# An antibody Fv against an Acidobacteriota 2Fe-2S ferredoxin-type domain-containing protein

Target sequence: MAAPTTLFRPFTRLVKITILGKEFEVPENNPLLRCFQYLAPEAISYGRFCWNGECQSCRISFDLGDESASRAAISCKLMVQDGMRINGLTSEIRYGLRTLDLPKADE

Starting Fv, with heavy (H:) and light (L:) chains each numbered sequentially: VH: EVKLLESGGGLVKPGGSLKLSCTASGITISKYGMSWVRQIPEKRLEWVASIGFDGDIEYPDSVAGRFTISRDNVRNILYLQMSSLRSEDTALYYCARDPGLVYWGQGTLVTVSS VL: DIVMTQAAFSNPVTLGTSASISCRSTKSLLFSENINLLYWYLQKPGQSPQLLIYQASKRFSGVPNRFSSSGSGTDFTLRISRVEAEDVGVYYCAQDYDLPFTFGGGTKLEIK

Structure prediction before any mutation:
Amino acid sequence: MAAPTTLFRPFTRLVKITILGKEFEVPENNPLLRCFQYLAPEAISYGRFCWNGECQSCRISFDLGDESASRAAISCKLMVQDGMRINGLTSEIRYGLRTLDLPKADE
Amino acid sequence: EVKLLESGGGLVKPGGSLKLSCTASGITISKYGMSWVRQIPEKRLEWVASIGFDGDIEYPDSVAGRFTISRDNVRNILYLQMSSLRSEDTALYYCARDPGLVYWGQGTLVTVSS
Amino acid sequence: DIVMTQAAFSNPVTLGTSASISCRSTKSLLFSENINLLYWYLQKPGQSPQLLIYQASKRFSGVPNRFSSSGSGTDFTLRISRVEAEDVGVYYCAQDYDLPFTFGGGTKLEIK
């Protein structure tokens, strides 16, 4: 099989994340990019993402709450965690999530 | 109160091995990523290992294949297994909590010398 | 690897005046519109490093507002207004744009 399949890893519950301050529920036990696909299946599925860590199109910046500072990661490799807060997106991800009515990144 | 305490440093000969521990209290290390960073006194800080909250592990080329980061989530202890030690590995080794390396321990000194 | 460059010493400053510390990277750290993947740390004498600034401009919790940072791309400046005796130490910039994560060589802040 070429690039990773779009199948979700098994999950029994949804976890809460925020994207630019807005809350969403996404599948546990999945990479964050797969969780973005869960939220916006068409735009993310047809986006120009490698799904294997070789490109930087799926980069995001995140933190894990008030006692942390943010760091960058590639969402195709980063496993989702309850309480994860996404505070920076590449233009590719922002466009893929355009249907979610996200606030402007700056504020 | 978050406390990180490194231990296991000491004097070791080149080619030898040493296992460092970082005991954490006030945080659950399995919820966060953890890193090891080393410092030669009055010299540059150098990142040497990270383990993500999801278990993803990264090393720089300078230690890849020689160092292994791991953790015991039940005991809340982070480890750094060092092997094939070289004189350039002599440093004060800190553990720190990710994202952002926001809490640091006091460090444990590793000296690699004949 | 991204090299982070700092001068080893700042000019000594008088208590209550301002100081500036520069940091330059060999590659742009701009990740998205306003996010530069740059950190500032302070290591006080005999202590471990402590985080001051992340994303080039955001103060970490508990850091006094007399610390600020500006810059984008490859050139960054940490500014300390009304320098206090407790600000003595070595200031490191660091980047997490690319692996390996790298630190600058540190700039020592001295009081006259």

All structures and binding effects described here are computed, not measured.

## CDR-H3 and the light-chain framework

What happens on swapping H:aspartate 98 to leucine in CDR-H3? The variant is computed to be strongly unfavorable. H:Asp98 only grazes the target's Arg71, and the leucine variant has no reliable pose. An acid may suit this positive neighbor or help shape the loop.

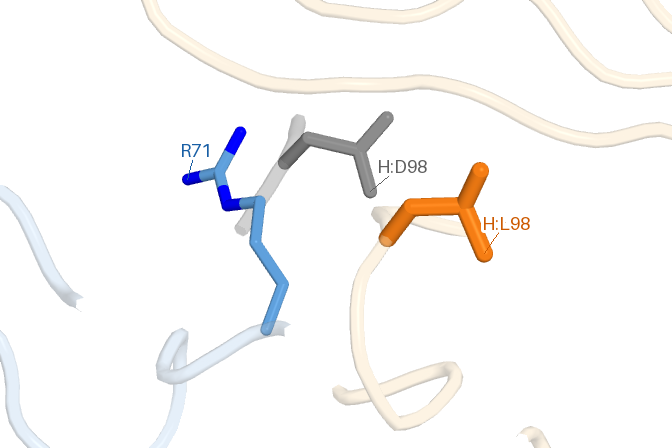
H:aspartate 98 to leucine near Arg71, with the old side chain gray, the new one orange and target residues blue. Throughout, dashed lines are the polar contacts of just the one model drawn; the description keeps to bonds found in a majority of the models.

What about L:tyrosine 54 to histidine, in the framework? This swap is computed to be favorable and enters the parent sequence, the best design so far. Both rings rest against target Ala69, but histidine adds a hydrogen bond to the backbone of target Ser70, which L:Gln55 now also presses against. The smaller polar ring may help in this setting.

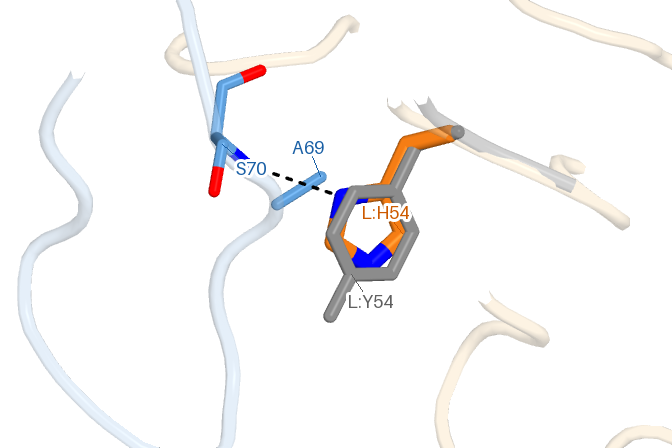
L:tyrosine 54 to histidine beside target Ala69 and Ser70.

## CDR-H2 and its partner loops

How do H:phenylalanine 53 to leucine, L:phenylalanine 31 to tyrosine and L:tyrosine 39 to leucine fare together? They are computed to be strongly unfavorable. In the parent, H:Phe53 covers target Met79, Gln81 and Met84; L:Phe31 spans target Arg59 to Ser61 and Gly88 to Thr90; and L:Tyr39 hydrogen-bonds to the target's Ser70 backbone. Leucine cannot make that bond, but without a dependable pose no single swap can be blamed.

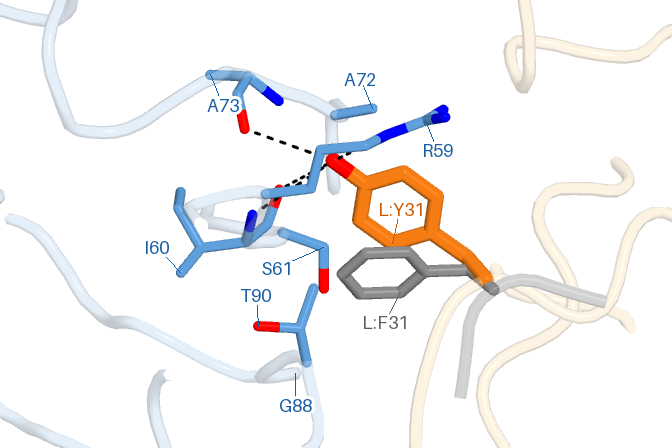
L:phenylalanine 31 to tyrosine near target Arg59, Ile60 and Gly88.

What does H:phenylalanine 53 to tyrosine do alone? Its effect is computed to be neutral, so the parent stays. Tyrosine hydrogen-bonds to the target backbone from Met79 to Gln81 but loses Met84, while L:Ser32 gains a bond to the target's Leu89 backbone. The new bonds may merely repay the cost of taking polar groups out of water.

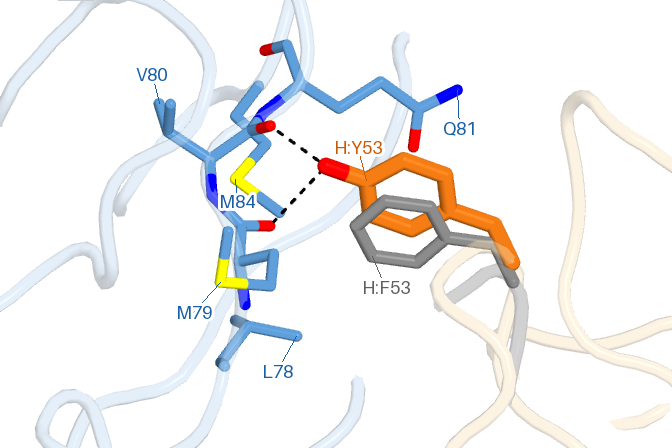
H:phenylalanine 53 to tyrosine by target Met79, Val80 and Gln81.

And H:aspartate 54 to isoleucine with H:tyrosine 103 to lysine? The pair is computed to be unfavorable. Isoleucine still touches target Met79 but cannot keep aspartate's hydrogen bond to its backbone. H:Tyr103 brushes target Glu67, whereas lysine finds no lasting partner despite its opposite charge. Either loss could matter.

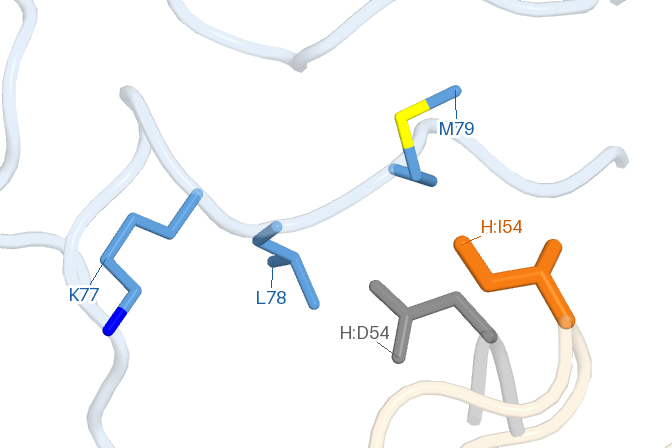
H:aspartate 54 to isoleucine near target Leu78 and Met79.

## CDR-L1

What comes of L:leucine 37 to tyrosine? Computation finds it unfavorable. Both side chains lie against target Ala72, so the contacts do not explain the difference.

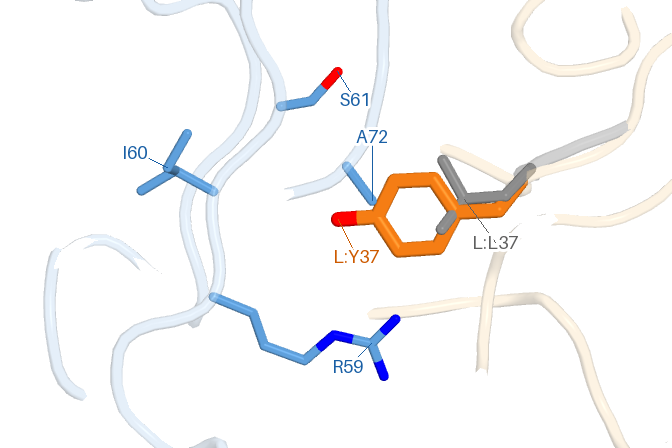
L:leucine 37 to tyrosine beside target Ala72.

How does L:phenylalanine 31 to valine fare with L:phenylalanine 101 to tyrosine, in CDR-L3? This variant is computed to be strongly unfavorable and cannot be placed with confidence. Valine may be too short for the target strands under L:Phe31, or the added hydroxyl may fit poorly where L:Phe101 skims target Arg71.

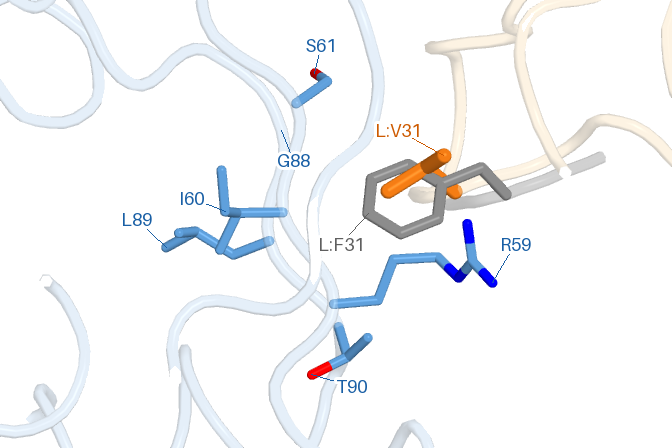
L:phenylalanine 31 to valine near target Arg59, Ile60 and Gly88.

What follows from L:serine 32 to leucine? The swap is computed to be unfavorable. Serine hardly reaches target Leu89, while leucine covers Gly88 to Thr90. However, L:Phe31 trades target Gly88 for Ala72, and H:Pro99 loses target Ser68 and its backbone bond with Ala69. The greasy bulk seems to win local contact by unsettling the wider fit.

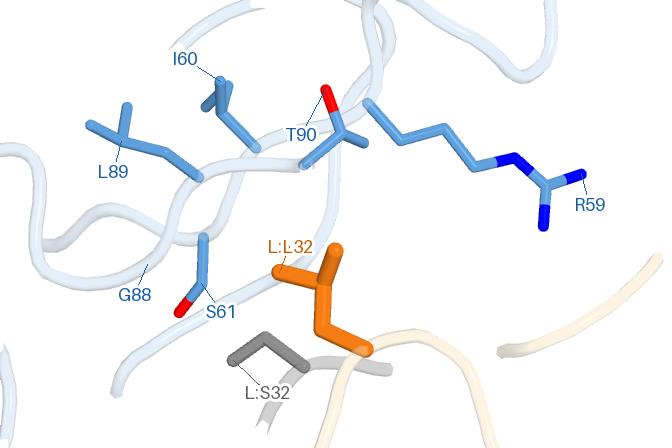
L:serine 32 to leucine by target Gly88, Leu89 and Thr90.

What about L:phenylalanine 31 to tyrosine, L:leucine 37 to phenylalanine and L:tyrosine 39 to isoleucine at once? The combination is computed to be strongly unfavorable, with no trustworthy pose. It enlarges the side chains facing target Arg59 and Ala72 and removes the hydroxyl that bonds to target Ser70. Crowding and the lost bond are both plausible causes.

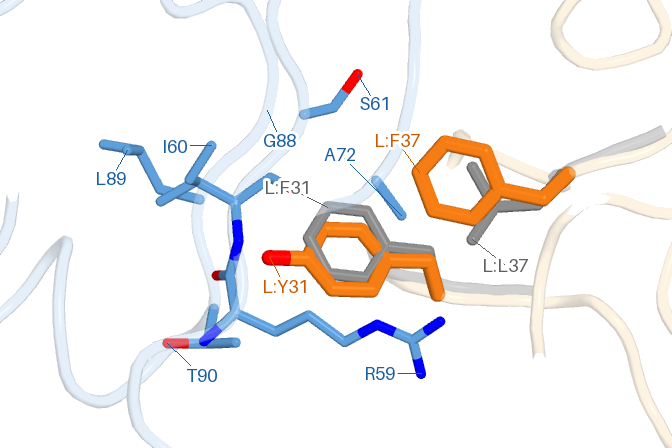
L:phenylalanine 31 to tyrosine and L:leucine 37 to phenylalanine near target Arg59 and Ala72.

How does H:phenylalanine 53 to histidine combine with L:phenylalanine 31 to leucine? The pair is computed to be favorable, and both join the parent sequence. H:His53 hydrogen-bonds to the target's Met79 backbone and touches Leu64, Leu78 and Gln81, giving up Met84. L:Leu31 covers a smaller target patch of Arg59, Ile60 and Gly88. Elsewhere, H:Asp98 replaces H:Pro99 against target Arg71, H:Pro99 gains target Phe62, and L:His54 adds a bond to target Ser70. Smaller side chains may let the Fv seat better, though neither swap is tested alone.

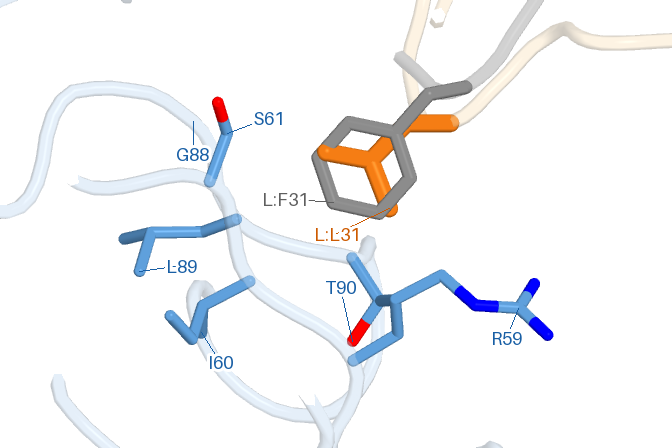
L:phenylalanine 31 to leucine near target Arg59, Ile60 and Gly88.

## Around CDR-L2

What is the effect of L:isoleucine 35 to lysine, L:glutamine 55 to asparagine and L:aspartate 98 to arginine? Together they are computed to be strongly unfavorable. L:Lys35 bonds to the backbone of target Asn87, which isoleucine only grazes. But the shorter L:Asn55 loses target Ser61 and Asn87, keeping just its Ser70 bond, and L:Arg98 replaces a salt bridge to target Arg59 with a like charge. Repulsion and lost reach probably outweigh the gain.

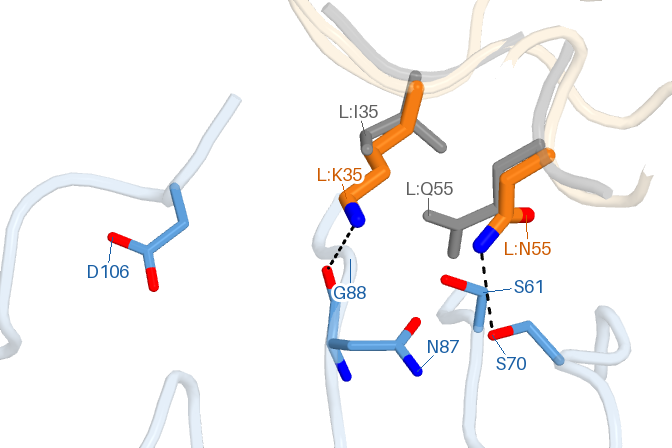
L:glutamine 55 to asparagine and L:isoleucine 35 to lysine near target Ser61, Ser70 and Asn87.

What happens on reverting L:histidine 54 to tyrosine? The reversal is computed to be neutral, and histidine stays. Tyrosine still lies against target Ala69 and Ser70 but lacks the hydrogen bonds, while H:Pro99 gains target Ser70 and Arg71. Histidine's advantage apparently depends on the surrounding sequence.

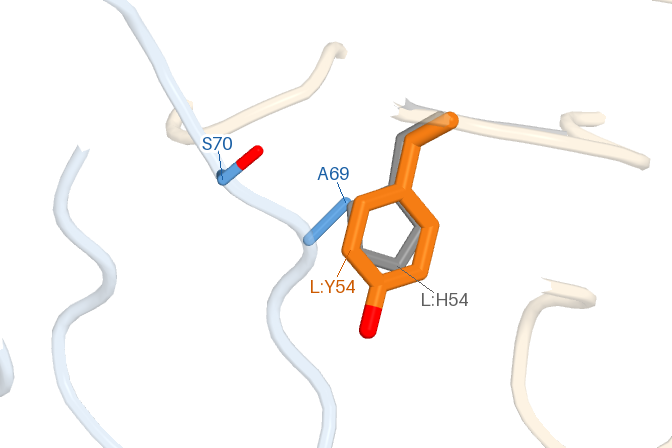
L:histidine 54 to tyrosine beside target Ala69 and Ser70.

What do H:isoleucine 29 to phenylalanine, L:serine 32 to asparagine and L:phenylalanine 60 to tyrosine bring? This variant is computed to be favorable and becomes the parent sequence. L:Asn32 hydrogen-bonds to the backbone of target Leu89, which serine scarcely meets. L:Tyr60 keeps the old contact with target Ala69, and neither residue at H:29 holds the target. H:His53 also leaves target Leu78 and bonds to Gln81. Asparagine's bond is a plausible contributor, but the credit cannot be divided.

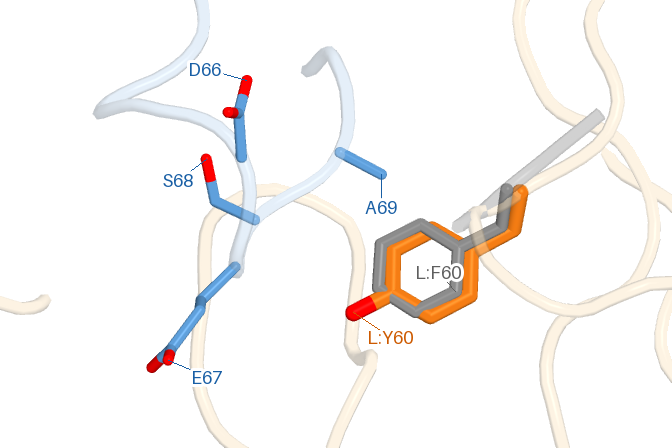
L:phenylalanine 60 to tyrosine near target Ser68 and Ala69.

## Across both chains

How do H:histidine 53 to tyrosine and H:glycine 100 to threonine fare? They are computed to be strongly unfavorable. H:Tyr53 bonds to the target backbone at Met79 and Val80 but loses the Gln81 hydrogen bond. Where glycine skims target Ala69 to Arg71, threonine bonds to the Ala69 and Ser70 backbone. Meanwhile H:Pro99 loses target Phe62, Asp63 and its Ala69 backbone bond. Since H:Tyr53 is tolerated in an earlier parent, crowding by threonine is the likelier cause.

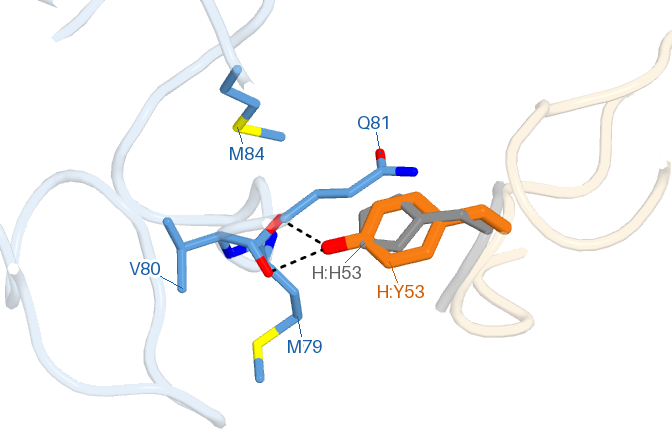
H:histidine 53 to tyrosine by target Met79, Val80 and Gln81.

What about H:glycine 100 to glutamate with L:asparagine 32 to proline? This pair is computed to be strongly unfavorable and yields no credible pose. Glutamate puts bulk and charge close to target Ala69 and Ser70. Proline stiffens CDR-L1 and lacks the amide that bonds to target Leu89. Either could be responsible.

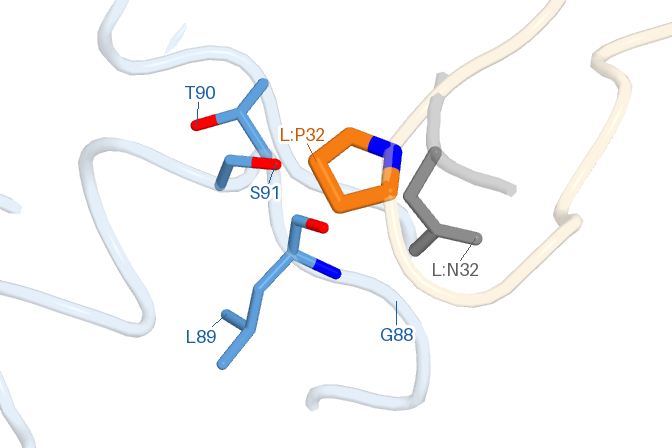
L:asparagine 32 to proline near target Leu89, with the variant overlaid on the parent's pose.

What results from L:histidine 54 to tyrosine plus L:tyrosine 60 to phenylalanine? The double reversal is computed to be neutral and is not carried forward. L:Tyr54 again lacks the bonds to target Ser70, while L:Phe60 touches target Ser68 as well as Ala69. New contacts from H:Pro99 to target Ser70, and from L:Asn32 to target Thr90 and Ser91, may compensate.

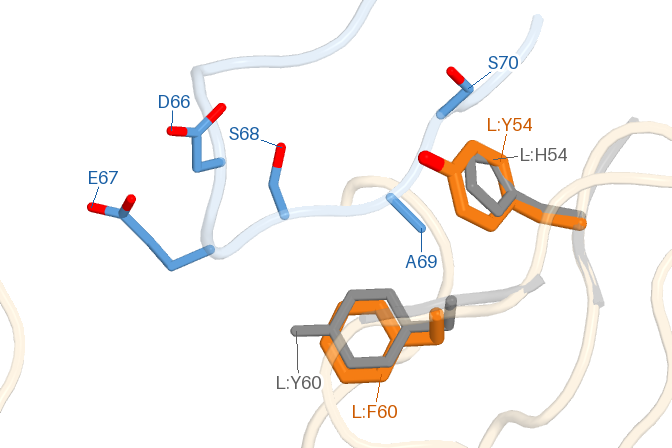
L:histidine 54 to tyrosine and L:tyrosine 60 to phenylalanine along target Ser68 to Ser70.

How does L:leucine 31 to aspartate work with L:aspartate 96 to glutamine? The variant is computed to be strongly unfavorable. L:Asp31 bonds to target Ser61 but gives up leucine's contact with Arg59, Gly88 and Leu89. L:Gln96 touches target Arg71 and bonds to Ala72 through its backbone, where aspartate uses its side chain. Lost nonpolar cover may contribute, and a new salt bridge from H:Glu58 to target Arg71 does not make up the difference.

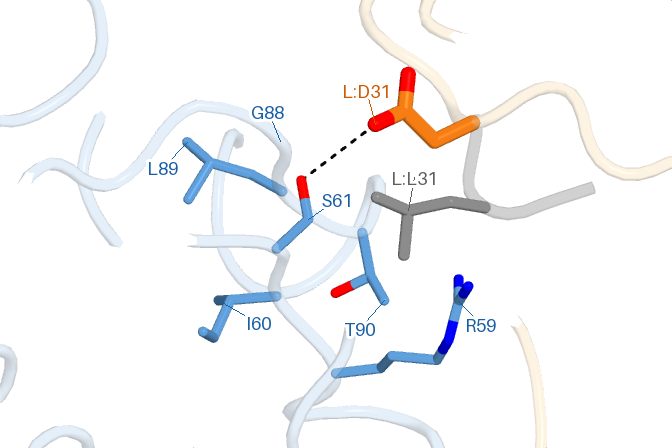
L:leucine 31 to aspartate near target Arg59, Ser61 and Gly88.

## The whole interface

The best design carries H:Phe29, H:His53, L:Leu31, L:Asn32, L:His54 and L:Tyr60. It is computed to be far more favorable than the start, with a confidently predicted interface.

Final sequence: VH: EVKLLESGGGLVKPGGSLKLSCTASGITFSKYGMSWVRQIPEKRLEWVASIGHDGDIEYPDSVAGRFTISRDNVRNILYLQMSSLRSEDTALYYCARDPGLVYWGQGTLVTVSS VL: DIVMTQAAFSNPVTLGTSASISCRSTKSLLLNENINLLYWYLQKPGQSPQLLIHQASKRYSGVPNRFSSSGSGTDFTLRISRVEAEDVGVYYCAQDYDLPFTFGGGTKLEIK

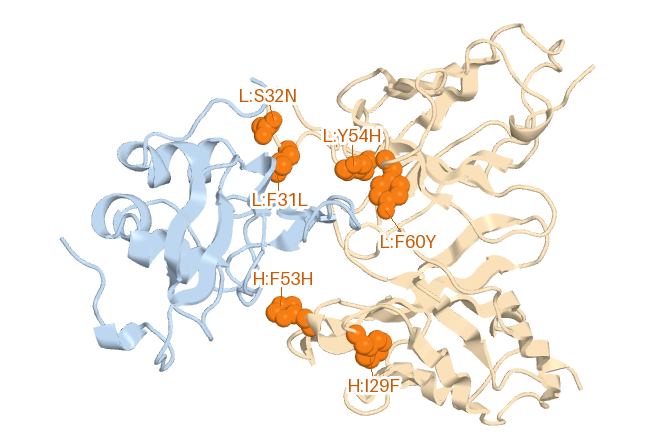
The final complex, with the target pale blue, the Fv pale orange and side chains that differ from the start as orange spheres.

So what does this target want? The predictions favor a close fit around its Ser68 to Ala72 stretch. H:Pro99 lies against it, with tiny H:Gly100 alongside and H:Val102 and L:Leu37 supplying compact nonpolar contact. L:Tyr39 and L:Gln55 provide hydrogen bonds to target Ser70. Histidine or tyrosine serves at L:54, and the hydroxyl of L:Tyr60 appears dispensable.

The target's arginines are best met by acids, H:Asp98 for Arg71 and L:Asp98 for Arg59. The favored design offers exposed target backbone polar partners: H:His53 at Met79, L:Asn32 at Leu89 and L:Asp96 at Ala72. It also keeps H:Asp54 and a medium-sized nonpolar residue at L:31.

The predictions argue against leucine at H:98 or L:32 and tyrosine at L:37. With less certainty, because these swaps come in groups, they also discourage any side chain at H:100, positive charge facing target Arg59, and losing the hydroxyl of L:Tyr39. Added contacts are a poor trade when H:Pro99 loses its hold.